User: My target is a putative bacterial acyl carrier protein: MELHERLEALFREVFDDERLVLTDETTARDISKWDSLAHINLMFSLEQAFGVRFKGNELADMKNIGELKAFLQAQQLR

My starting antibody Fv is: VH: QVQLVQSGAEVKKPGSSVKVSCKASGGSFNIKLHHWVRQAPGQGLEWIGRIFPLFGEANYNQKFKGRATITADKSTSTAYMELSSLRSEDTAVYYCARDGEGYSRAAEYWGQGTLVTVSS VL: QIQLTQSPSSLSASVGDRVTITCSASSSVGFFYWYQQKPGKAPKAWIYYTDNLQSGVPSRFSGSGSGTDYTLTISSLQPEDFATYYCQQENGPSSTFGGGTKVEIK

The two are predicted to dock like this:
């Protein structure tokens, strides 16, 4: 399963929305269910799914899904 | 409360296979890592492998590659570990475990254990 | 894959003693954990991410380390602390446990 497909599946699960579609340009404002609690749940789910750990506000500071994918790809190359 | 309930004890002959189940309740199944760990009598803990149920992807300790198969059924929130070509040294208690909630990511929830005895 | 060597394999100590358990990895690890196990029971998560105590773990326990060398310390041993302690590492998709350290009375 490719990275984009994995992210889409995880987001659909976390936000309970089987129709959710991600693009590299997707932002938090594009997802209406993305409130403070959902953000925390998403952060922990990403950490378990991809074996990463976000420092401070790293996830909140990413502008879009494209930046998240770049972060995850960089973690797996190291 | 998260609970992990394992299938019952089994007595197996050498060369056969065993499949242990672990039904999760009281929490998320699909987006949490599930581990299998065994402990032979009087011995330490041995990590067998893990699965992330949403992706259906398992990873294994090299010692068990080729003999262990870890799967998950999302519809029943049940993880499985199958060990083939059993030998007497596979006699152990087999545990399933799930990673914790939130910030704490250690294997926080443990099943009751399943004794598998391999004898002729 | 990364091997963890715990030391000592067992120790005897008195209530009130300071106890130190070490865990050495064959190479640098990603994430590091400690577990407590009492006879006949499943292990309990004890310390996560090197030095963070799980909920309910007494403050007399501490963890430290980096790279390949990690330590669990009990500042003043109590009767309920007699157990076997296991270290665990995760690196990418792989994990291993140390061999365990049995802490006994006397």

How does it sit?

Expert: VH I31, F52, L54 and F55 cover a helical patch including target L10 and A49. VH N30 and the VH L33 backbone hydrogen-bond to target E13 and Q48 respectively, VH E57 pairs with target R6, and VL F31 and Y49 lie against target R53. Numbering is sequential along each chain. All structures and outcomes here are computed, not measured.

User: Should I expect VH F52K + G100L to change binding?

Expert: Yes, it is predicted to weaken greatly. In CDR-H2, lysine trades the ring's contacts with target L10, Q48 and A49 for a hydrogen bond to the A49 backbone. VH position 100 loses its backbone bond to target Q48, and the pose shifts. Either replacement could be responsible.

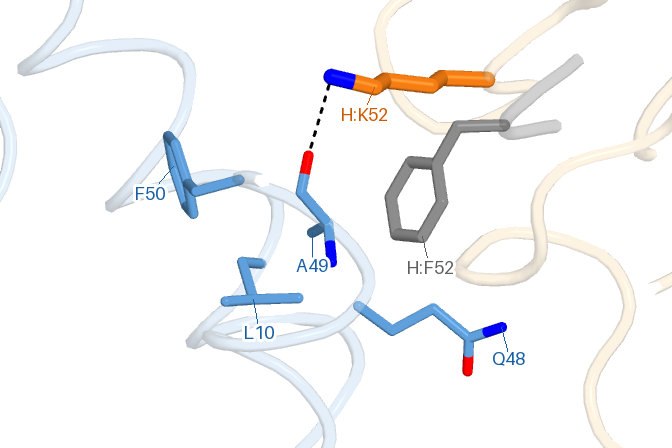
VH F52K near target L10, Q48, A49 and F50, with the old side chain gray, the new orange and target residues blue. Each close-up shows one of several predicted models, with close polar atoms joined by dashes; only those that persist from model to model count as bonds in the text.

User: I need something at least as good as the start. Does VH K32N + D99F qualify?

Expert: Yes, it surpasses the start in the predictions and becomes the working design. In CDR-H1, asparagine hydrogen-bonds to target Q48, which lysine only grazed, while VH F99 makes no lasting contact. VL Y49 and E90 gain polar bonds to target R53, although CDR-H3 loses contacts with target F44 and E47. Neither replacement can be credited alone.

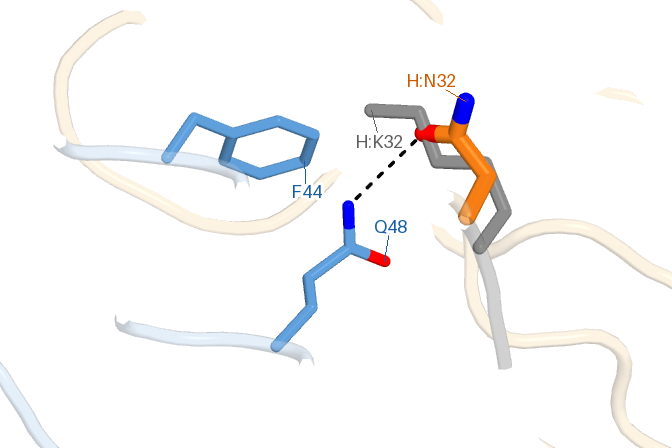
VH K32N beside target F44 and Q48.

User: Suppose VH E57D were introduced. What would happen?

Expert: Probably little. The shorter acid keeps the salt bridge to target R6, so either length seems to serve. The working design stays.

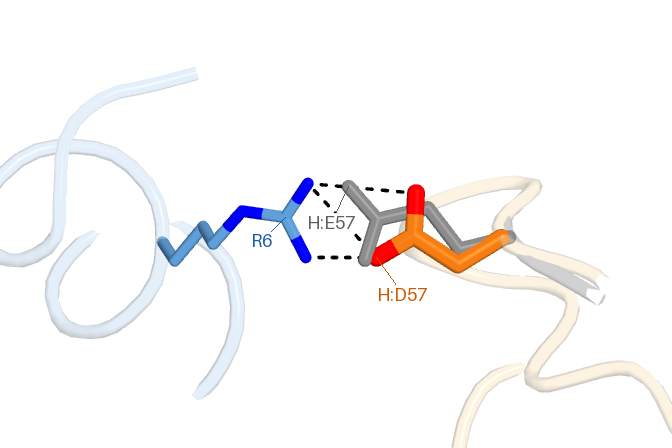
VH E57D beside target R6.

User: Would VH L33Y + L54N leave binding intact?

Expert: No, predicted binding falls sharply. Tyrosine reaches target A49 but loses the backbone bond to Q48. Asparagine bonds to the target backbone at A9 and L10, giving up leucine's close fit against L10 and E13. The VL bonds to target R53 also disappear, and the new contacts apparently cannot compensate.

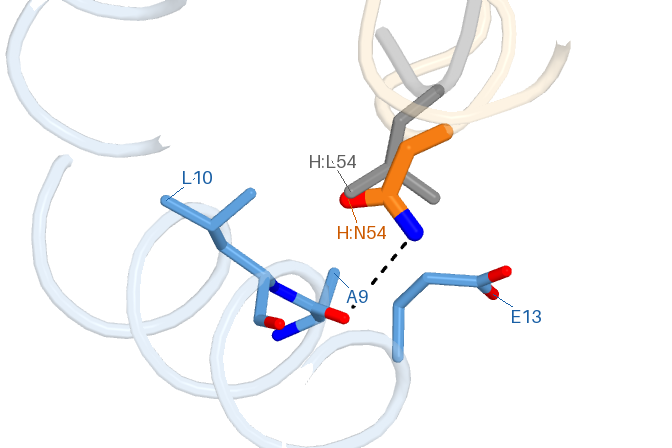
VH L54N with target A9, L10 and E13.

User: Does VH R50K + G102S at least equal the working design?

Expert: It is predicted to match it, and is not carried forward. Neither residue at VH position 50 steadily engages the target. Glycine only skimmed target F44, whereas serine hydrogen-bonds to target N41, without evident net benefit.

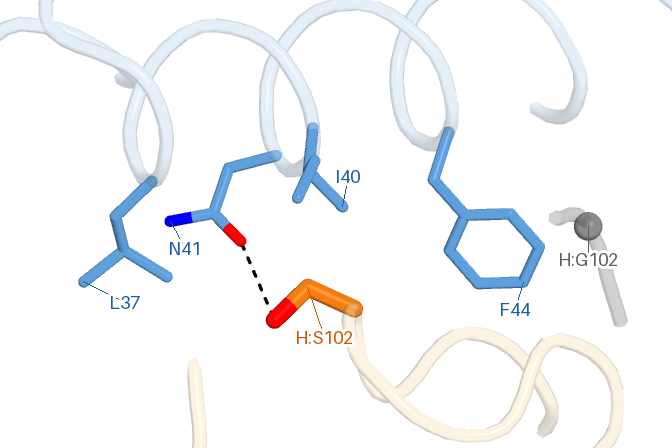
VH G102S near target L37, I40, N41 and F44, with the old binder overlaid on the new pose.

User: What would happen with VH F52I + VL Y33D?

Expert: Binding would probably weaken greatly. Isoleucine keeps target A49 but lets go of L10 and Q48, and the VH L33 backbone bond is lost. VL Y33 only brushed target R53, and aspartate holds no contact. That suggests the missing VH ring, though this candidate doesn't isolate it.

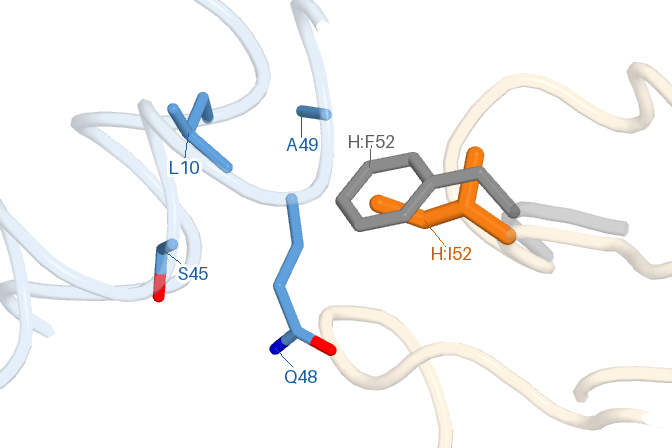
VH F52I with target L10, S45, Q48 and A49.

User: Should I expect VL P93Y to change binding?

Expert: Yes, for the better, by prediction. Proline in CDR-L3 had no stable contact, while tyrosine hydrogen-bonds to the backbone of target F50. It seems to extend the interface without sacrificing anything, and it joins the working design.

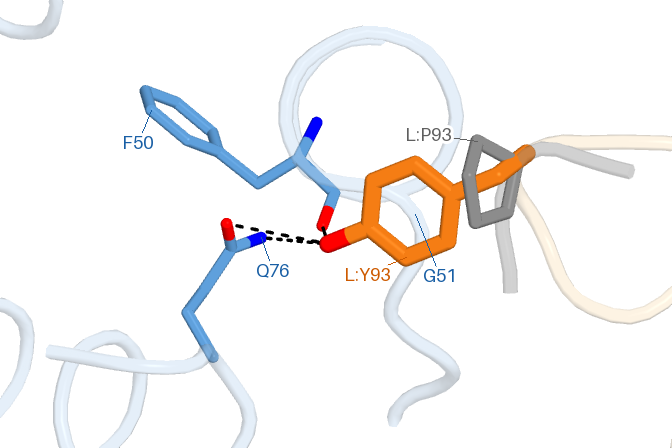
VL P93Y near target F50, G51 and Q76.

User: Is VH N32K + F99N at least as good as that?

Expert: Yes, it is modelled as about equal, so the working design stands. Lysine loses the hydrogen bond to target Q48, and VH position 99 remains marginal. In a shifted pose, VH R50 bonds to the target Q48 backbone and VL Y93 rests against target F50, perhaps offsetting that loss and a broken VL E90 salt bridge.

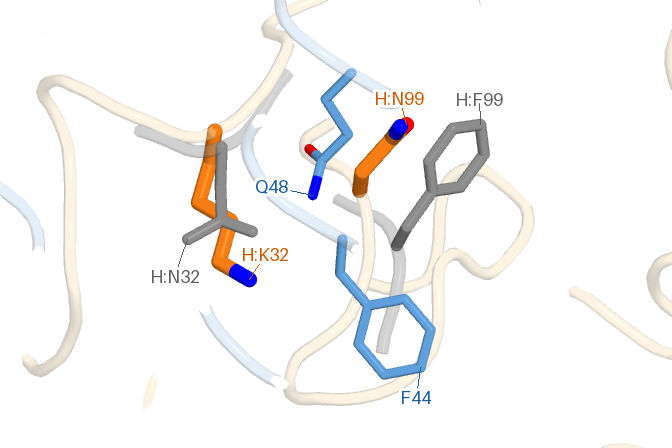
VH N32K + F99N beside target F44 and Q48.

User: Suppose VH N32Y went in instead?

Expert: Binding would probably weaken. Tyrosine leans on target F44 and gives up the bond to Q48. Since the lysine candidate also lacks that bond yet holds level, the ring's bulk or a lack of compensating contacts may matter.

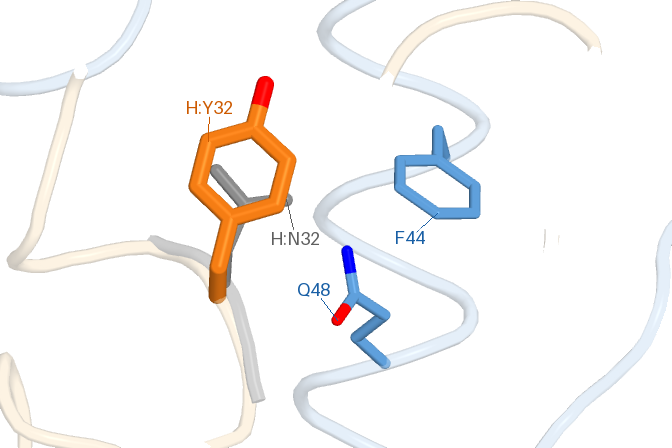
VH N32Y beside target F44 and Q48.

User: Would VH F55H + VL Y49F preserve binding or change it?

Expert: Expect a large change for the worse. Histidine bonds to the target R6 backbone but abandons A49 and F50. Without its hydroxyl, VL F49 touches target R53 but cannot hydrogen-bond to it, and the VL E90 salt bridge goes too. Both nonpolar and polar losses may contribute.

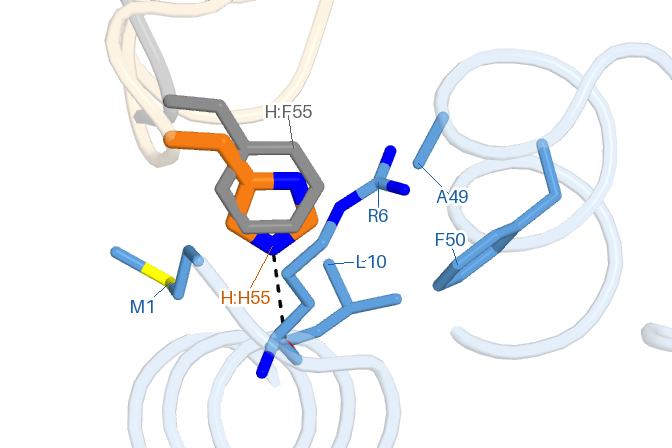
VH F55H among target M1, R6, L10, A49 and F50.

User: Does VH E57D + R105D clear the bar set by the working design?

Expert: Yes, it is predicted to bind better, and both replacements are kept. VH D57 still pairs with target R6. VH R105 touched target F44 and paired with E47, but sat near the positive R53. Aspartate makes no steady contact, while VH E101 now pairs with target R53 and VH Y103 engages target I40 and E47. As E57D alone was neutral earlier, relief of charge repulsion is a plausible cause.

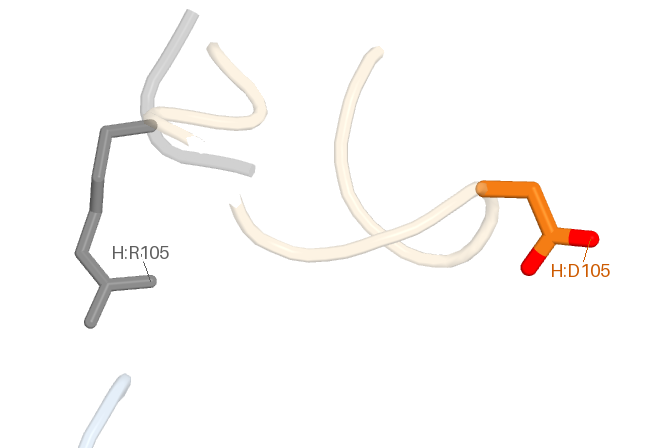
VH R105D, with the old binder overlaid on the new pose and no target residue close enough to draw.

User: What if VH F55E + VL G92V were introduced?

Expert: Binding would likely be far weaker. Glutamate takes over the salt bridge to target R6 from VH D57 and gives up the ring's contacts with target A49 and F50. VH F52 also slips off target L10 and Q48. Valine sits more closely against target G51 than glycine did, but the lost hydrophobic cover seems to dominate.

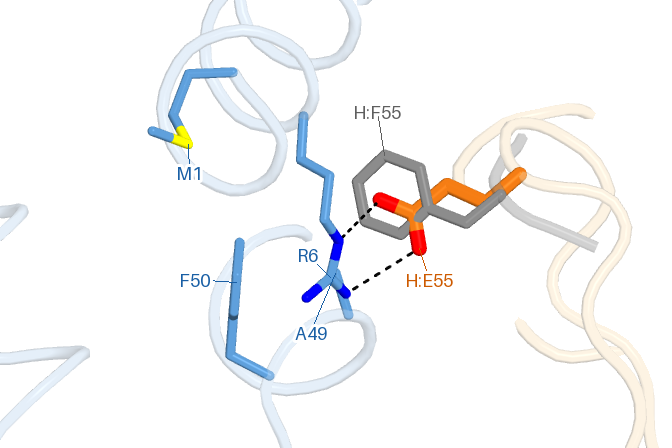
VH F55E with target M1, R6, A49 and F50.

User: Should I expect VH D57E + E101S to alter binding?

Expert: No, it should remain about the same, and the working design is unchanged. VH position 57 keeps its bridge to target R6. Serine loses the bridge to target R53 and touches F44 instead, so that pairing appears dispensable.

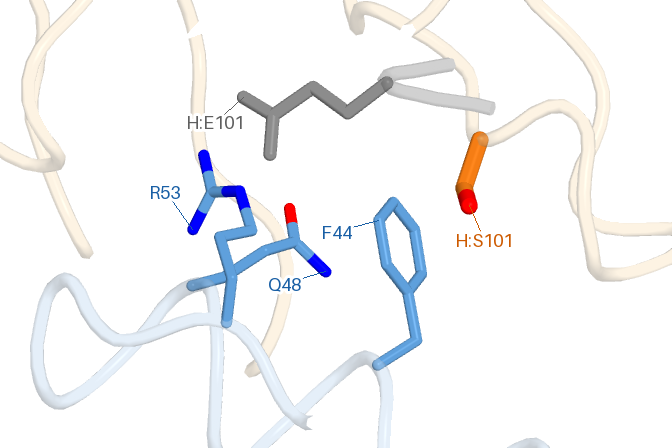
VH E101S near target F44, Q48 and R53.

User: Does VH L54V measure up to the working design?

Expert: No, it falls far short in the predictions. Valine still meets target A9 and E13 but no longer reaches L10. VH F52 and Y103 lose contacts too, and VH E101 approaches the like-charged target E47. Leucine's extra reach seems to help seat the wider interface.

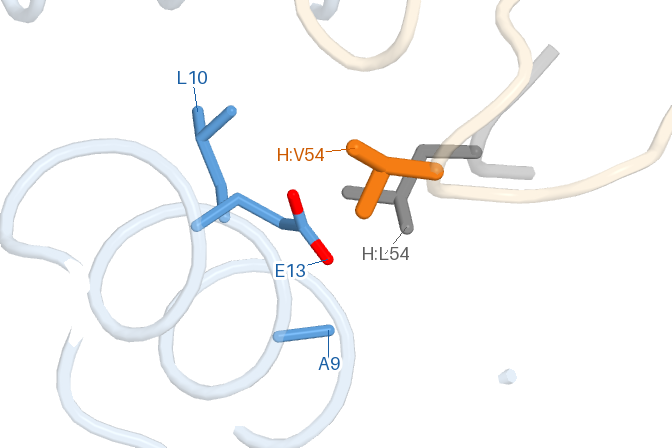
VH L54V with target A9, L10 and E13.

User: Suppose VH E101Q were introduced. How would binding respond?

Expert: Probably very little, so it is not adopted. Glutamine turns the salt bridge with target R53 into a hydrogen bond and also lies against target F44. A charge seems optional here.

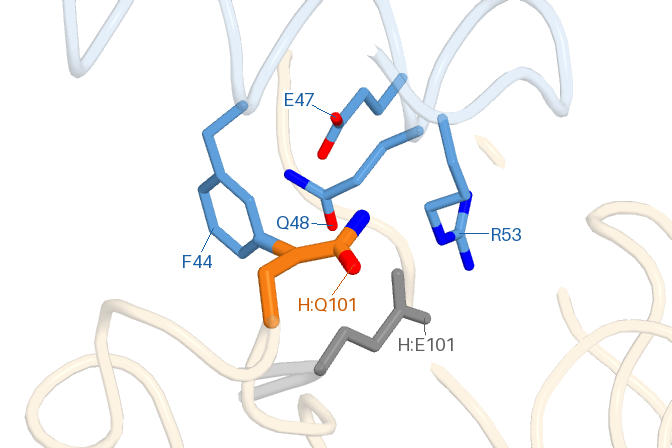
VH E101Q near target F44, E47, Q48 and R53.

User: Which design comes out best overall?

Expert: The one carrying VH K32N + E57D + D99F + R105D + VL P93Y. It is predicted to bind far better than the start, with a confidently modelled interface.

Its sequence is: VH: QVQLVQSGAEVKKPGSSVKVSCKASGGSFNINLHHWVRQAPGQGLEWIGRIFPLFGDANYNQKFKGRATITADKSTSTAYMELSSLRSEDTAVYYCARFGEGYSDAAEYWGQGTLVTVSS VL: QIQLTQSPSSLSASVGDRVTITCSASSSVGFFYWYQQKPGKAPKAWIYYTDNLQSGVPSRFSGSGSGTDYTLTISSLQPEDFATYYCQQENGYSSTFGGGTKVEIK

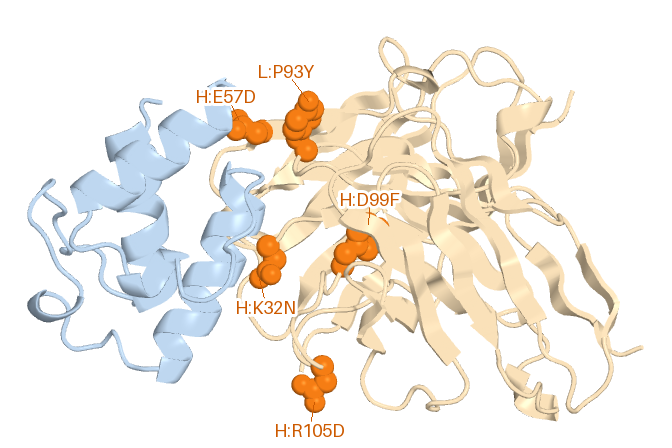
The final complex, with the target pale blue, the binder pale orange and side chains that differ from the start as orange spheres.

User: What does this target want from a binder?

Expert: The predictions favor a hydrophobic CDR-H2 over target A9, L10, A49 and F50, with phenylalanine at VH 52 and 55 and leucine at VH 54. Every candidate altering these fares far worse, though only position 54 is changed on its own.

Around that core, they favor polar partners: VH N30 for target E13, VH N32 and the L33 backbone for target Q48, either acid at VH 57 for target R6, and VL Y93, which can reach the target F50 backbone. Near target R53, they favor keeping VL Y49 and E90, while VH 101 tolerates neutral polar residues.

They argue against a positive charge at VH 105, tyrosine at VH 32, and above all shorter or polar side chains in the hydrophobic core, even when those offer a new hydrogen bond or salt bridge.